# Editing a minibinder against an Enterococcus lactose-specific EIIA protein

The target was the lactose-specific EIIA component of the Enterococcus phosphotransferase system (PTS), possibly a single domain of it.

Target sequence: MMGFQIIGVAGDAFDYFFEGARLYLTDEKEAAEESIKAGQALLAQVHTLQTKLIQAEANEEEVPYSVIMSHAQDHLTIAISWGRYCELLLQGGNVHA

Starting design: MSAAAERRRLEELLAEARELQAKKPRPITAMLITLIESKLHEDDEDQFAKTIELAEKIIKKYQ

This is the structural model for those sequences.
Amino acid sequence: MMGFQIIGVAGDAFDYFFEGARLYLTDEKEAAEESIKAGQALLAQVHTLQTKLIQAEANEEEVPYSVIMSHAQDHLTIAISWGRYCELLLQGGNVHA
Amino acid sequence: MSAAAERRRLEELLAEARELQAKKPRPITAMLITLIESKLHEDDEDQFAKTIELAEKIIKKYQ
Repeated sequence: MMGFQIIGVAGDAFDYFFEGARLYLTDEKEAAEESIKAGQALLAQVHTLQTKLIQAEANEEEVPYSVIMSHAQDHLTIAISWGRYCELLLQGGNVHA
Repeated sequence: MSAAAERRRLEELLAEARELQAKKPRPITAMLITLIESKLHEDDEDQFAKTIELAEKIIKKYQ
């Protein structure tokens, strides 16, 4: 089901962002950047899944909605927020150089 | 349409989608909002035209 796919991929993206932030804060900046890029690639996959859902709705196809889809949106919001936090970490490290 | 014009159009559509969501929350509108926000943040200009098309269709459907 699409909702479970979004939850799974968003959860993996969050894990990469959390690991990236942890690595950055312990001065492992190259490894941090790698982990953050992995999270960003997974968010791109989630956006592909979202686009498919939105396209189906726009084409008047039946789109099954459930409590799972609402929960998937919560997970996605968390993953996106952490990704933006990681971007600030990386920009802050480069701004003063 | 230029990428700068497409970006401004997406910002307008984002505001419209947020108004729809405030009037009546729908999972599809929440997903649309998240998609537009992400495309603008990523500056994914290759996807701007497609995102505009989808946003216009969803907003028209539910306005």

The 63-residue binder met a mostly helical surface with its second and third helices. On helix 2, Ile28, Met31, Leu32 and Leu35 gathered around target Ile54, while Thr34, Ser38, His41 and Glu42 made hydrogen bonds nearby. Helix 3 lay along target Ile54, Gln55, Glu57 and Ala58.

All structures and outcomes here were computed, and none was measured at the bench. Each variant was built on and compared with the baseline, the best design up to that point.

## 1. Ala4Glu

Ala4Glu left predicted binding about the same. Neither side chain made steady target contact from helix 1, so the added charge had no evident partner. The edit was not kept.

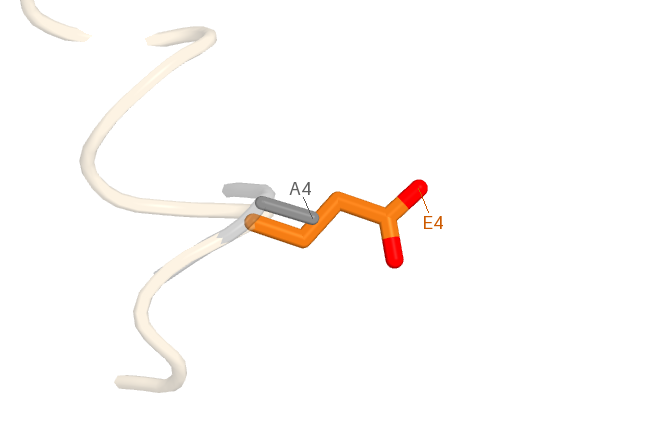
Ala4Glu, with no target residue near enough to draw; close-ups show old side chains in gray, new ones in orange and target residues in blue. Dashes in these pictures mark polar contacts in a single prediction; the text counts only contacts that most of the models share.

## 2. Met31Glu

Met31Glu was predicted to impair binding severely. Methionine had nestled against target Leu53, Ile54 and Met69, whereas the variant could not be placed confidently. Burying a carboxylate among these nonpolar side chains would probably be costly. Met31 stayed.

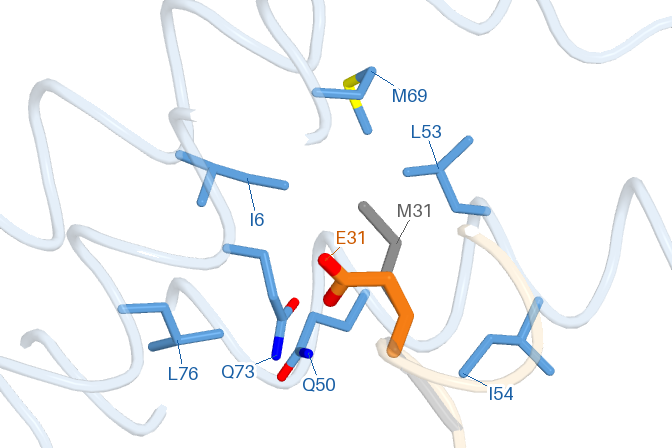
Met31Glu, overlaid on the earlier design's pose, with target residues including Leu53, Ile54 and Met69.

## 3. Leu54Glu

With Leu54Glu, the design was predicted to bind worse. The binder's leucine had rested on target Ile54 and Gln55, and with glutamate the binding arrangement became uncertain. A charged group likely made a poor cover for the target's isoleucine, and the edit was dropped.

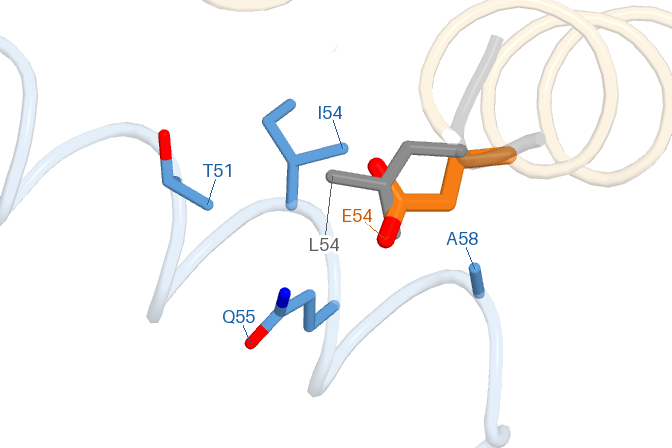
Leu54Glu beside target Thr51, Ile54, Gln55 and Ala58.

## 4. Ser38Lys, Leu54Phe and Ile58Arg

The predicted effect of Ser38Lys, Leu54Phe and Ile58Arg together was strongly negative. Ser38 had hydrogen-bonded to target His47, and the other two residues had both contacted target Ile54. No reliable pose emerged. Extra bulk or charge may have spoiled the fit, but no single edit could be blamed, and none was retained.

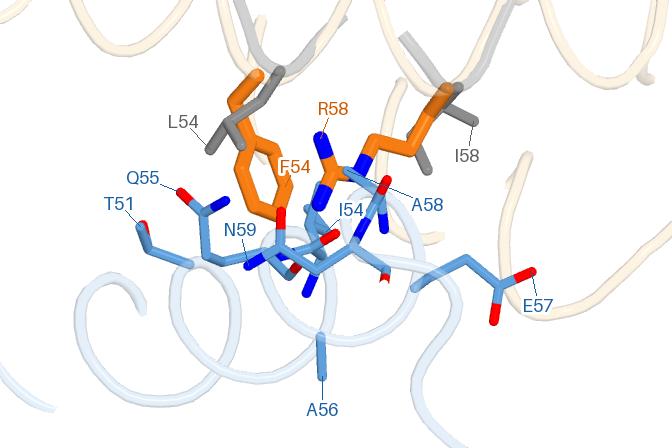
Leu54Phe and Ile58Arg, superimposed on the earlier design's pose, near target Ile54, Gln55, Glu57 and Ala58.

## 5. Arg26Lys

Arg26Lys was predicted to improve binding. This loop position had no steady target contact before or after. Nearby, however, the binder's Ala30 and Met31 gained backbone hydrogen bonds to target Gln73 and Gln50, respectively, and Met31 reached target Ile6. The loop may have let helix 2 settle differently. This variant became the baseline.

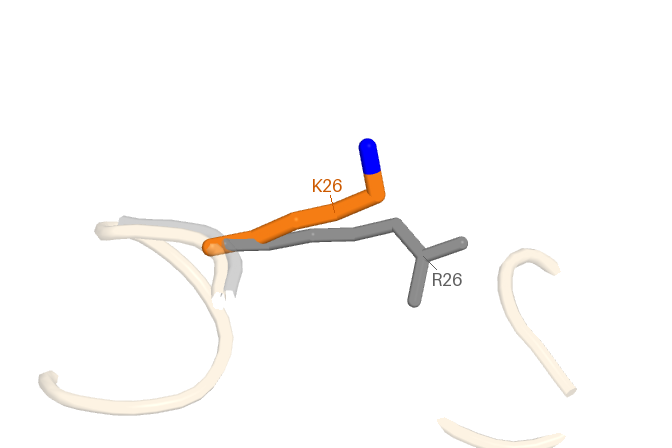
Arg26Lys, with no target residue within drawing range.

## 6. Ser38Gly

For Ser38Gly, the predicted effect was negative. Serine had packed against and hydrogen-bonded to target His47, which glycine only grazed. Binder Lys61 gained a salt bridge to target Glu60, but Ala30, Met31 and Leu35 lost contacts along helix 2. Glycine's flexibility may have loosened that helix, and Ser38 was kept.

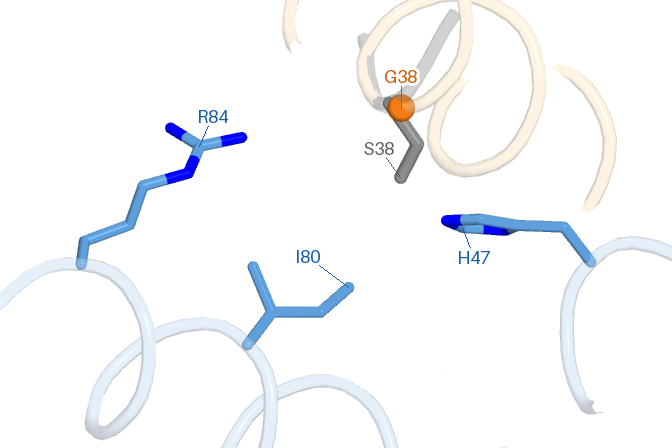
Ser38Gly near target His47, Ile80 and Arg84.

## 7. Lys61His

Lys61His was predicted to impair binding. Lysine had formed a salt bridge with target Glu57 and a hydrogen bond to its backbone, while the histidine variant had no dependable pose. Shorter and usually neutral, histidine probably suited this acidic stretch less well. The baseline stood.

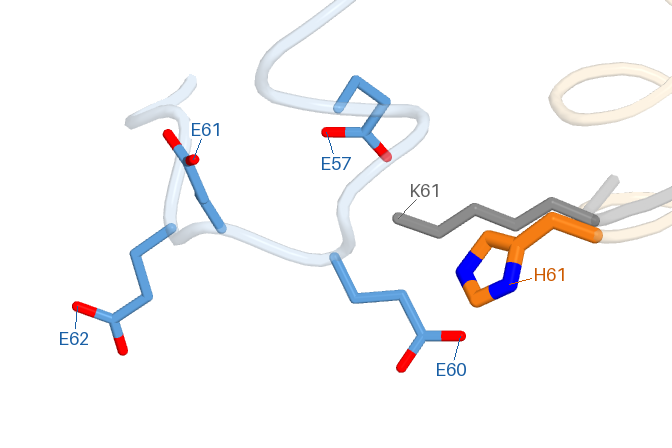
Lys61His facing target Glu57, Glu60, Glu61 and Glu62.

## 8. Lys50Thr

Predicted binding was essentially unchanged by Lys50Thr. The hydrogen bond to target Gln55 disappeared, while binder Pro27 and Ile28 picked up packing against target Met69 and Leu53, respectively. The bond was either worth little or offset by those gains. The edit was not adopted.

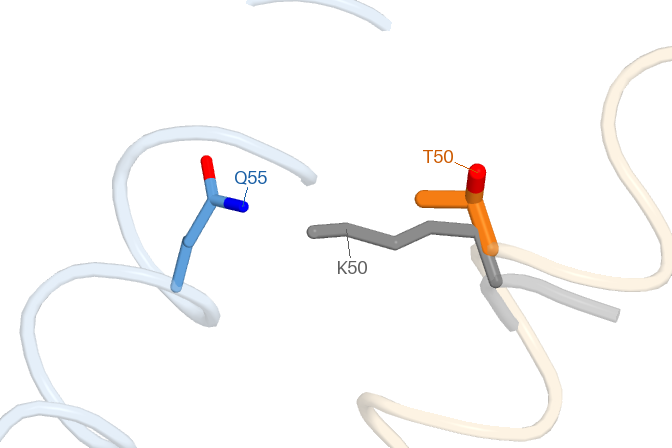
Lys50Thr next to target Gln55.

## 9. His41Tyr

The His41Tyr variant was predicted to bind worse. Tyrosine preserved histidine's packing and hydrogen bond with target Glu87, but not its contact with target Arg84. Binder Met31 and Leu35 also lost packing, and Glu42 lost its hydrogen bond to target His47. The larger ring may have displaced helix 2, so His41 remained.

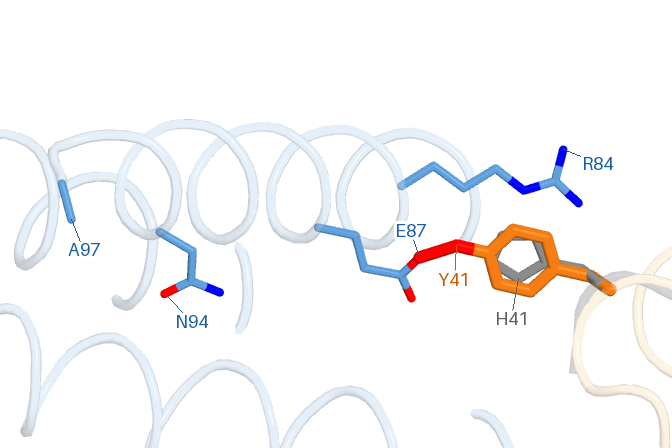
His41Tyr with target residues including Arg84 and Glu87.

## 10. Met31Leu, Ser38Tyr and Ile58Val

Combining Met31Leu, Ser38Tyr and Ile58Val had a negative predicted effect. Leu31 kept target Gln50 and Leu53 but exchanged Ile6 for Gln73. Tyr38 leaned on target His47 without a hydrogen bond, and the smaller Val58 only brushed target Ile54 and Ala58.

Elsewhere, binder Thr34 traded target Gln73 and Leu76 for Gln50 and Ile80, and Ala30 lost its backbone bond. Binder Glu42 came near the like-charged target Glu87. These changes could not be assigned to any one edit, and the set was discarded.

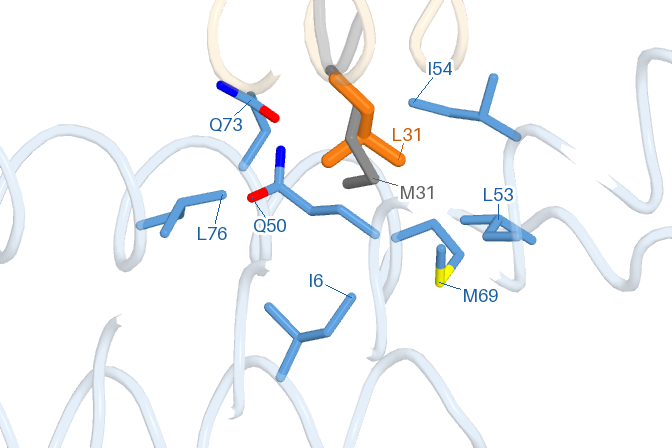
Met31Leu among target residues including Ile6, Gln50, Leu53 and Gln73.

## 11. Lys39Arg

Lys39Arg was predicted to improve binding greatly. Lysine had just skimmed target His47, and arginine skimmed both His47 and Thr51. Binder Pro27 gained packing on target Met69 and binder Leu54 on target Thr51, while Ser38 lost its hydrogen bond. These modest shifts did not explain so large a gain. The variant became the new baseline.

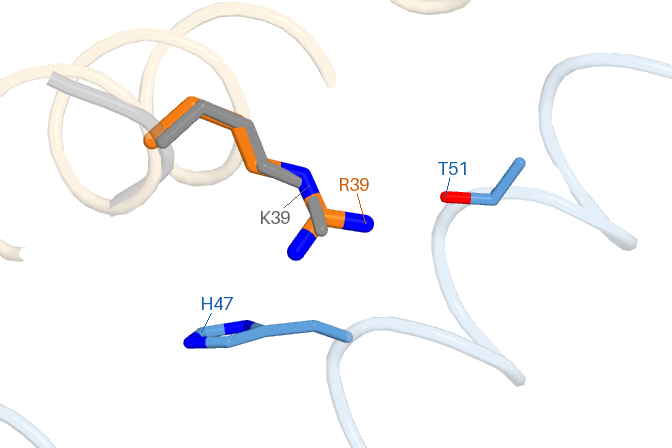
Lys39Arg beside target His47 and Thr51.

## 12. Leu32Phe

With Leu32Phe, the design was predicted to bind far worse. Both side chains packed against target Ile54, and binder Met31 gained contact with target Met69. However, Ala30's backbone bond to target Gln73 and binder Leu54's contact with target Thr51 disappeared. The ring may have been too bulky for this cluster. Leu32 was retained.

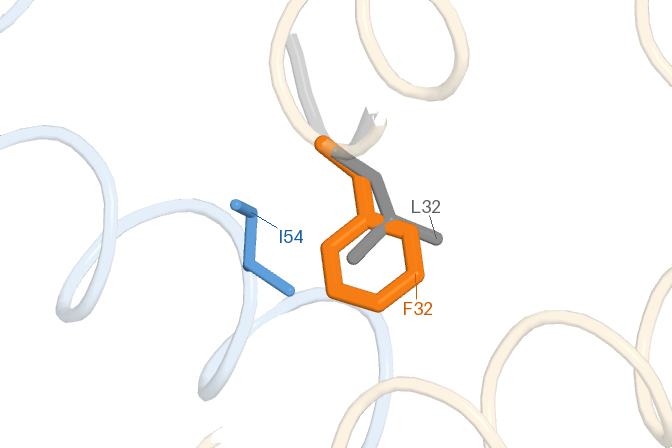
Leu32Phe against target Ile54.

## 13. Ala49Ser

Ala49Ser made no appreciable difference to predicted binding. Neither residue steadily touched the target from this helix 3 position, and the baseline was left alone.

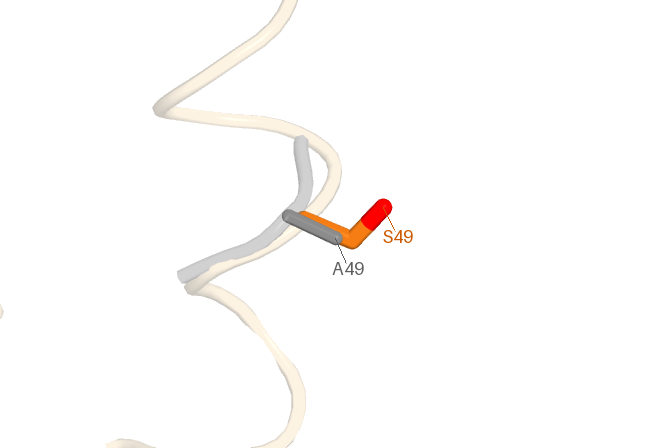
Ala49Ser, with no target residue close enough to show.

## 14. Ala17Leu, Thr29Ile and Ile58Leu

The predicted effect of Ala17Leu, Thr29Ile and Ile58Leu was positive. Positions 17 and 29 made no steady target contact before or after. Leu58 covered target Ile54, Glu57 and Ala58 as isoleucine had, and binder Leu54 lost touch with target Thr51. The contacts left the gain unexplained, though better packing within the binder was a possibility. All three edits entered the baseline, with their separate contributions unknown.

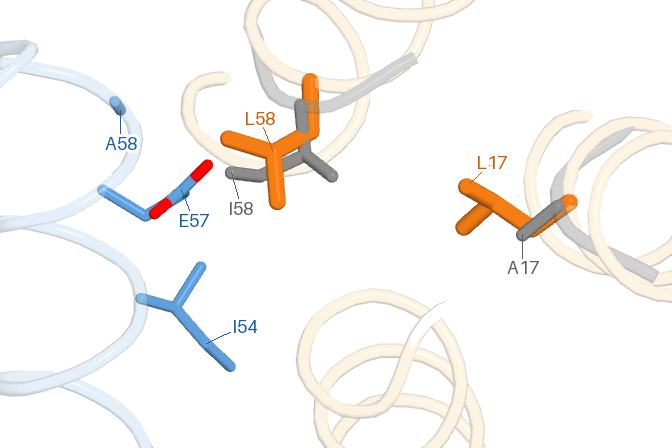
Ile58Leu and Ala17Leu, shown with target Ile54, Glu57 and Ala58.

## 15. Arg39Thr

Arg39Thr was predicted to impair binding. Arginine's light contacts with target His47 and Thr51 vanished, probably because threonine was too short to reach. Arg39 stayed.

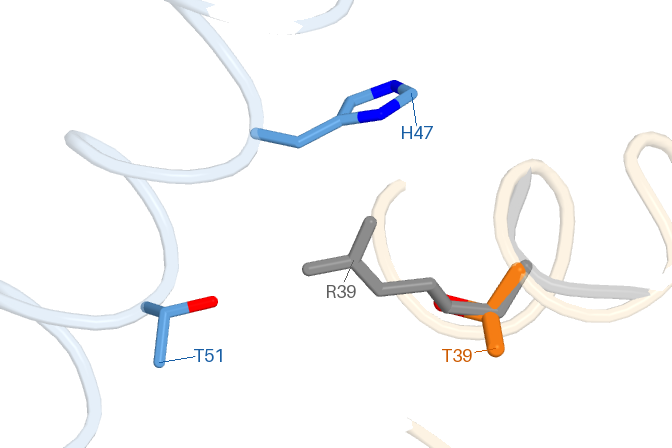
Arg39Thr near target His47 and Thr51.

## 16. Leu54Ile

The Leu54Ile variant was predicted to bind worse. The new side chain kept target Ile54 and Gln55 and added Thr51, but binder Leu58 lost its packing on target Ile54. Branching close to the backbone may have disturbed that neighbor, suggesting that shape mattered as well as hydrophobicity. The edit was dropped.

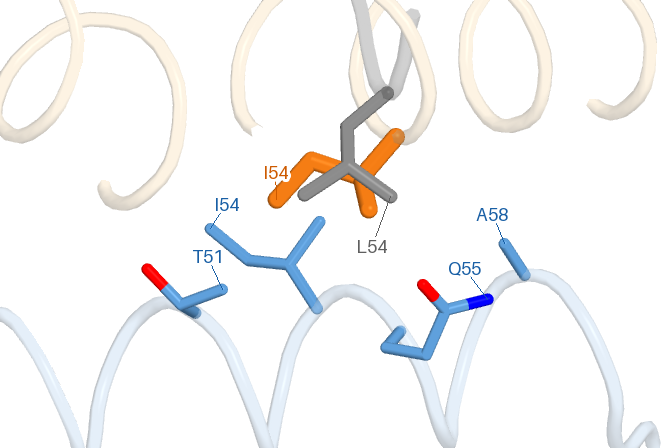
Binder edit Leu54Ile with target Thr51, Ile54, Gln55 and Ala58.

## 17. Arg39Ile

For Arg39Ile, the predicted effect was negative. Isoleucine still grazed target His47 but missed Thr51, and binder Glu42 lost its hydrogen bond to His47. Since lysine, threonine and isoleucine all trailed arginine, its combination of reach and a broad guanidinium tip may have mattered. The baseline was unchanged.

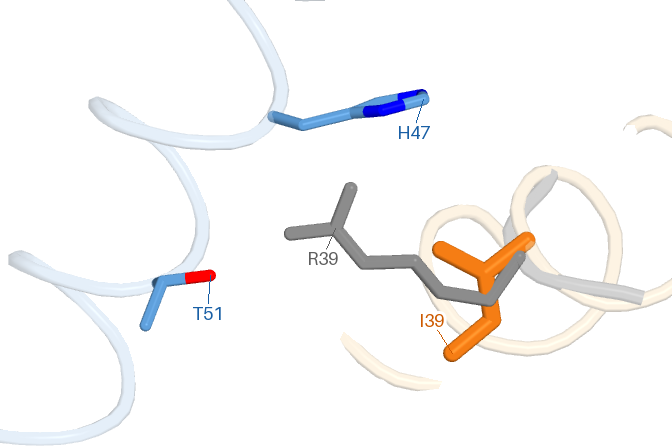
Arg39Ile alongside target His47 and Thr51.

## The final design

The best design was variant 14, carrying Ala17Leu, Arg26Lys, Thr29Ile, Lys39Arg and Ile58Leu. It was predicted to bind far better than the start, with a confidently modelled interface.

Final sequence: MSAAAERRRLEELLAELRELQAKKPKPIIAMLITLIESRLHEDDEDQFAKTIELAEKLIKKYQ

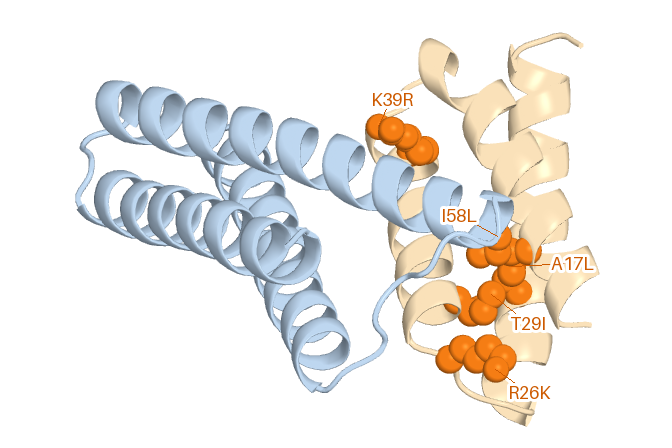
The whole final complex, with the target in pale blue, the binder in pale orange and side chains that differ from the start as orange spheres.

## What this target wants from a binder

The predictions favored a closely fitted nonpolar cluster around target Ile54, supplied by binder Ile28, Leu32, Leu35, Leu54 and Leu58, with Met31 reaching target Ile6, Leu53 and Met69. They disfavored glutamate at binder positions 31 and 54, phenylalanine at 32 and isoleucine at 54.

Around that cluster, they favored polar side chains on the binder: lysine at 61 for target Glu57, histidine at 41 for target Arg84 and Glu87, and serine over glycine at 38 for target His47. Binder Thr34, Glu42 and Tyr62 also supplied hydrogen bonds but were never edited, whereas Lys50 appeared replaceable.

Finally, the predictions favored arginine at binder position 39 over lysine, threonine or isoleucine, and lysine over arginine at 26. Neither position made firm target contact, so residues bordering the interface also deserve attention.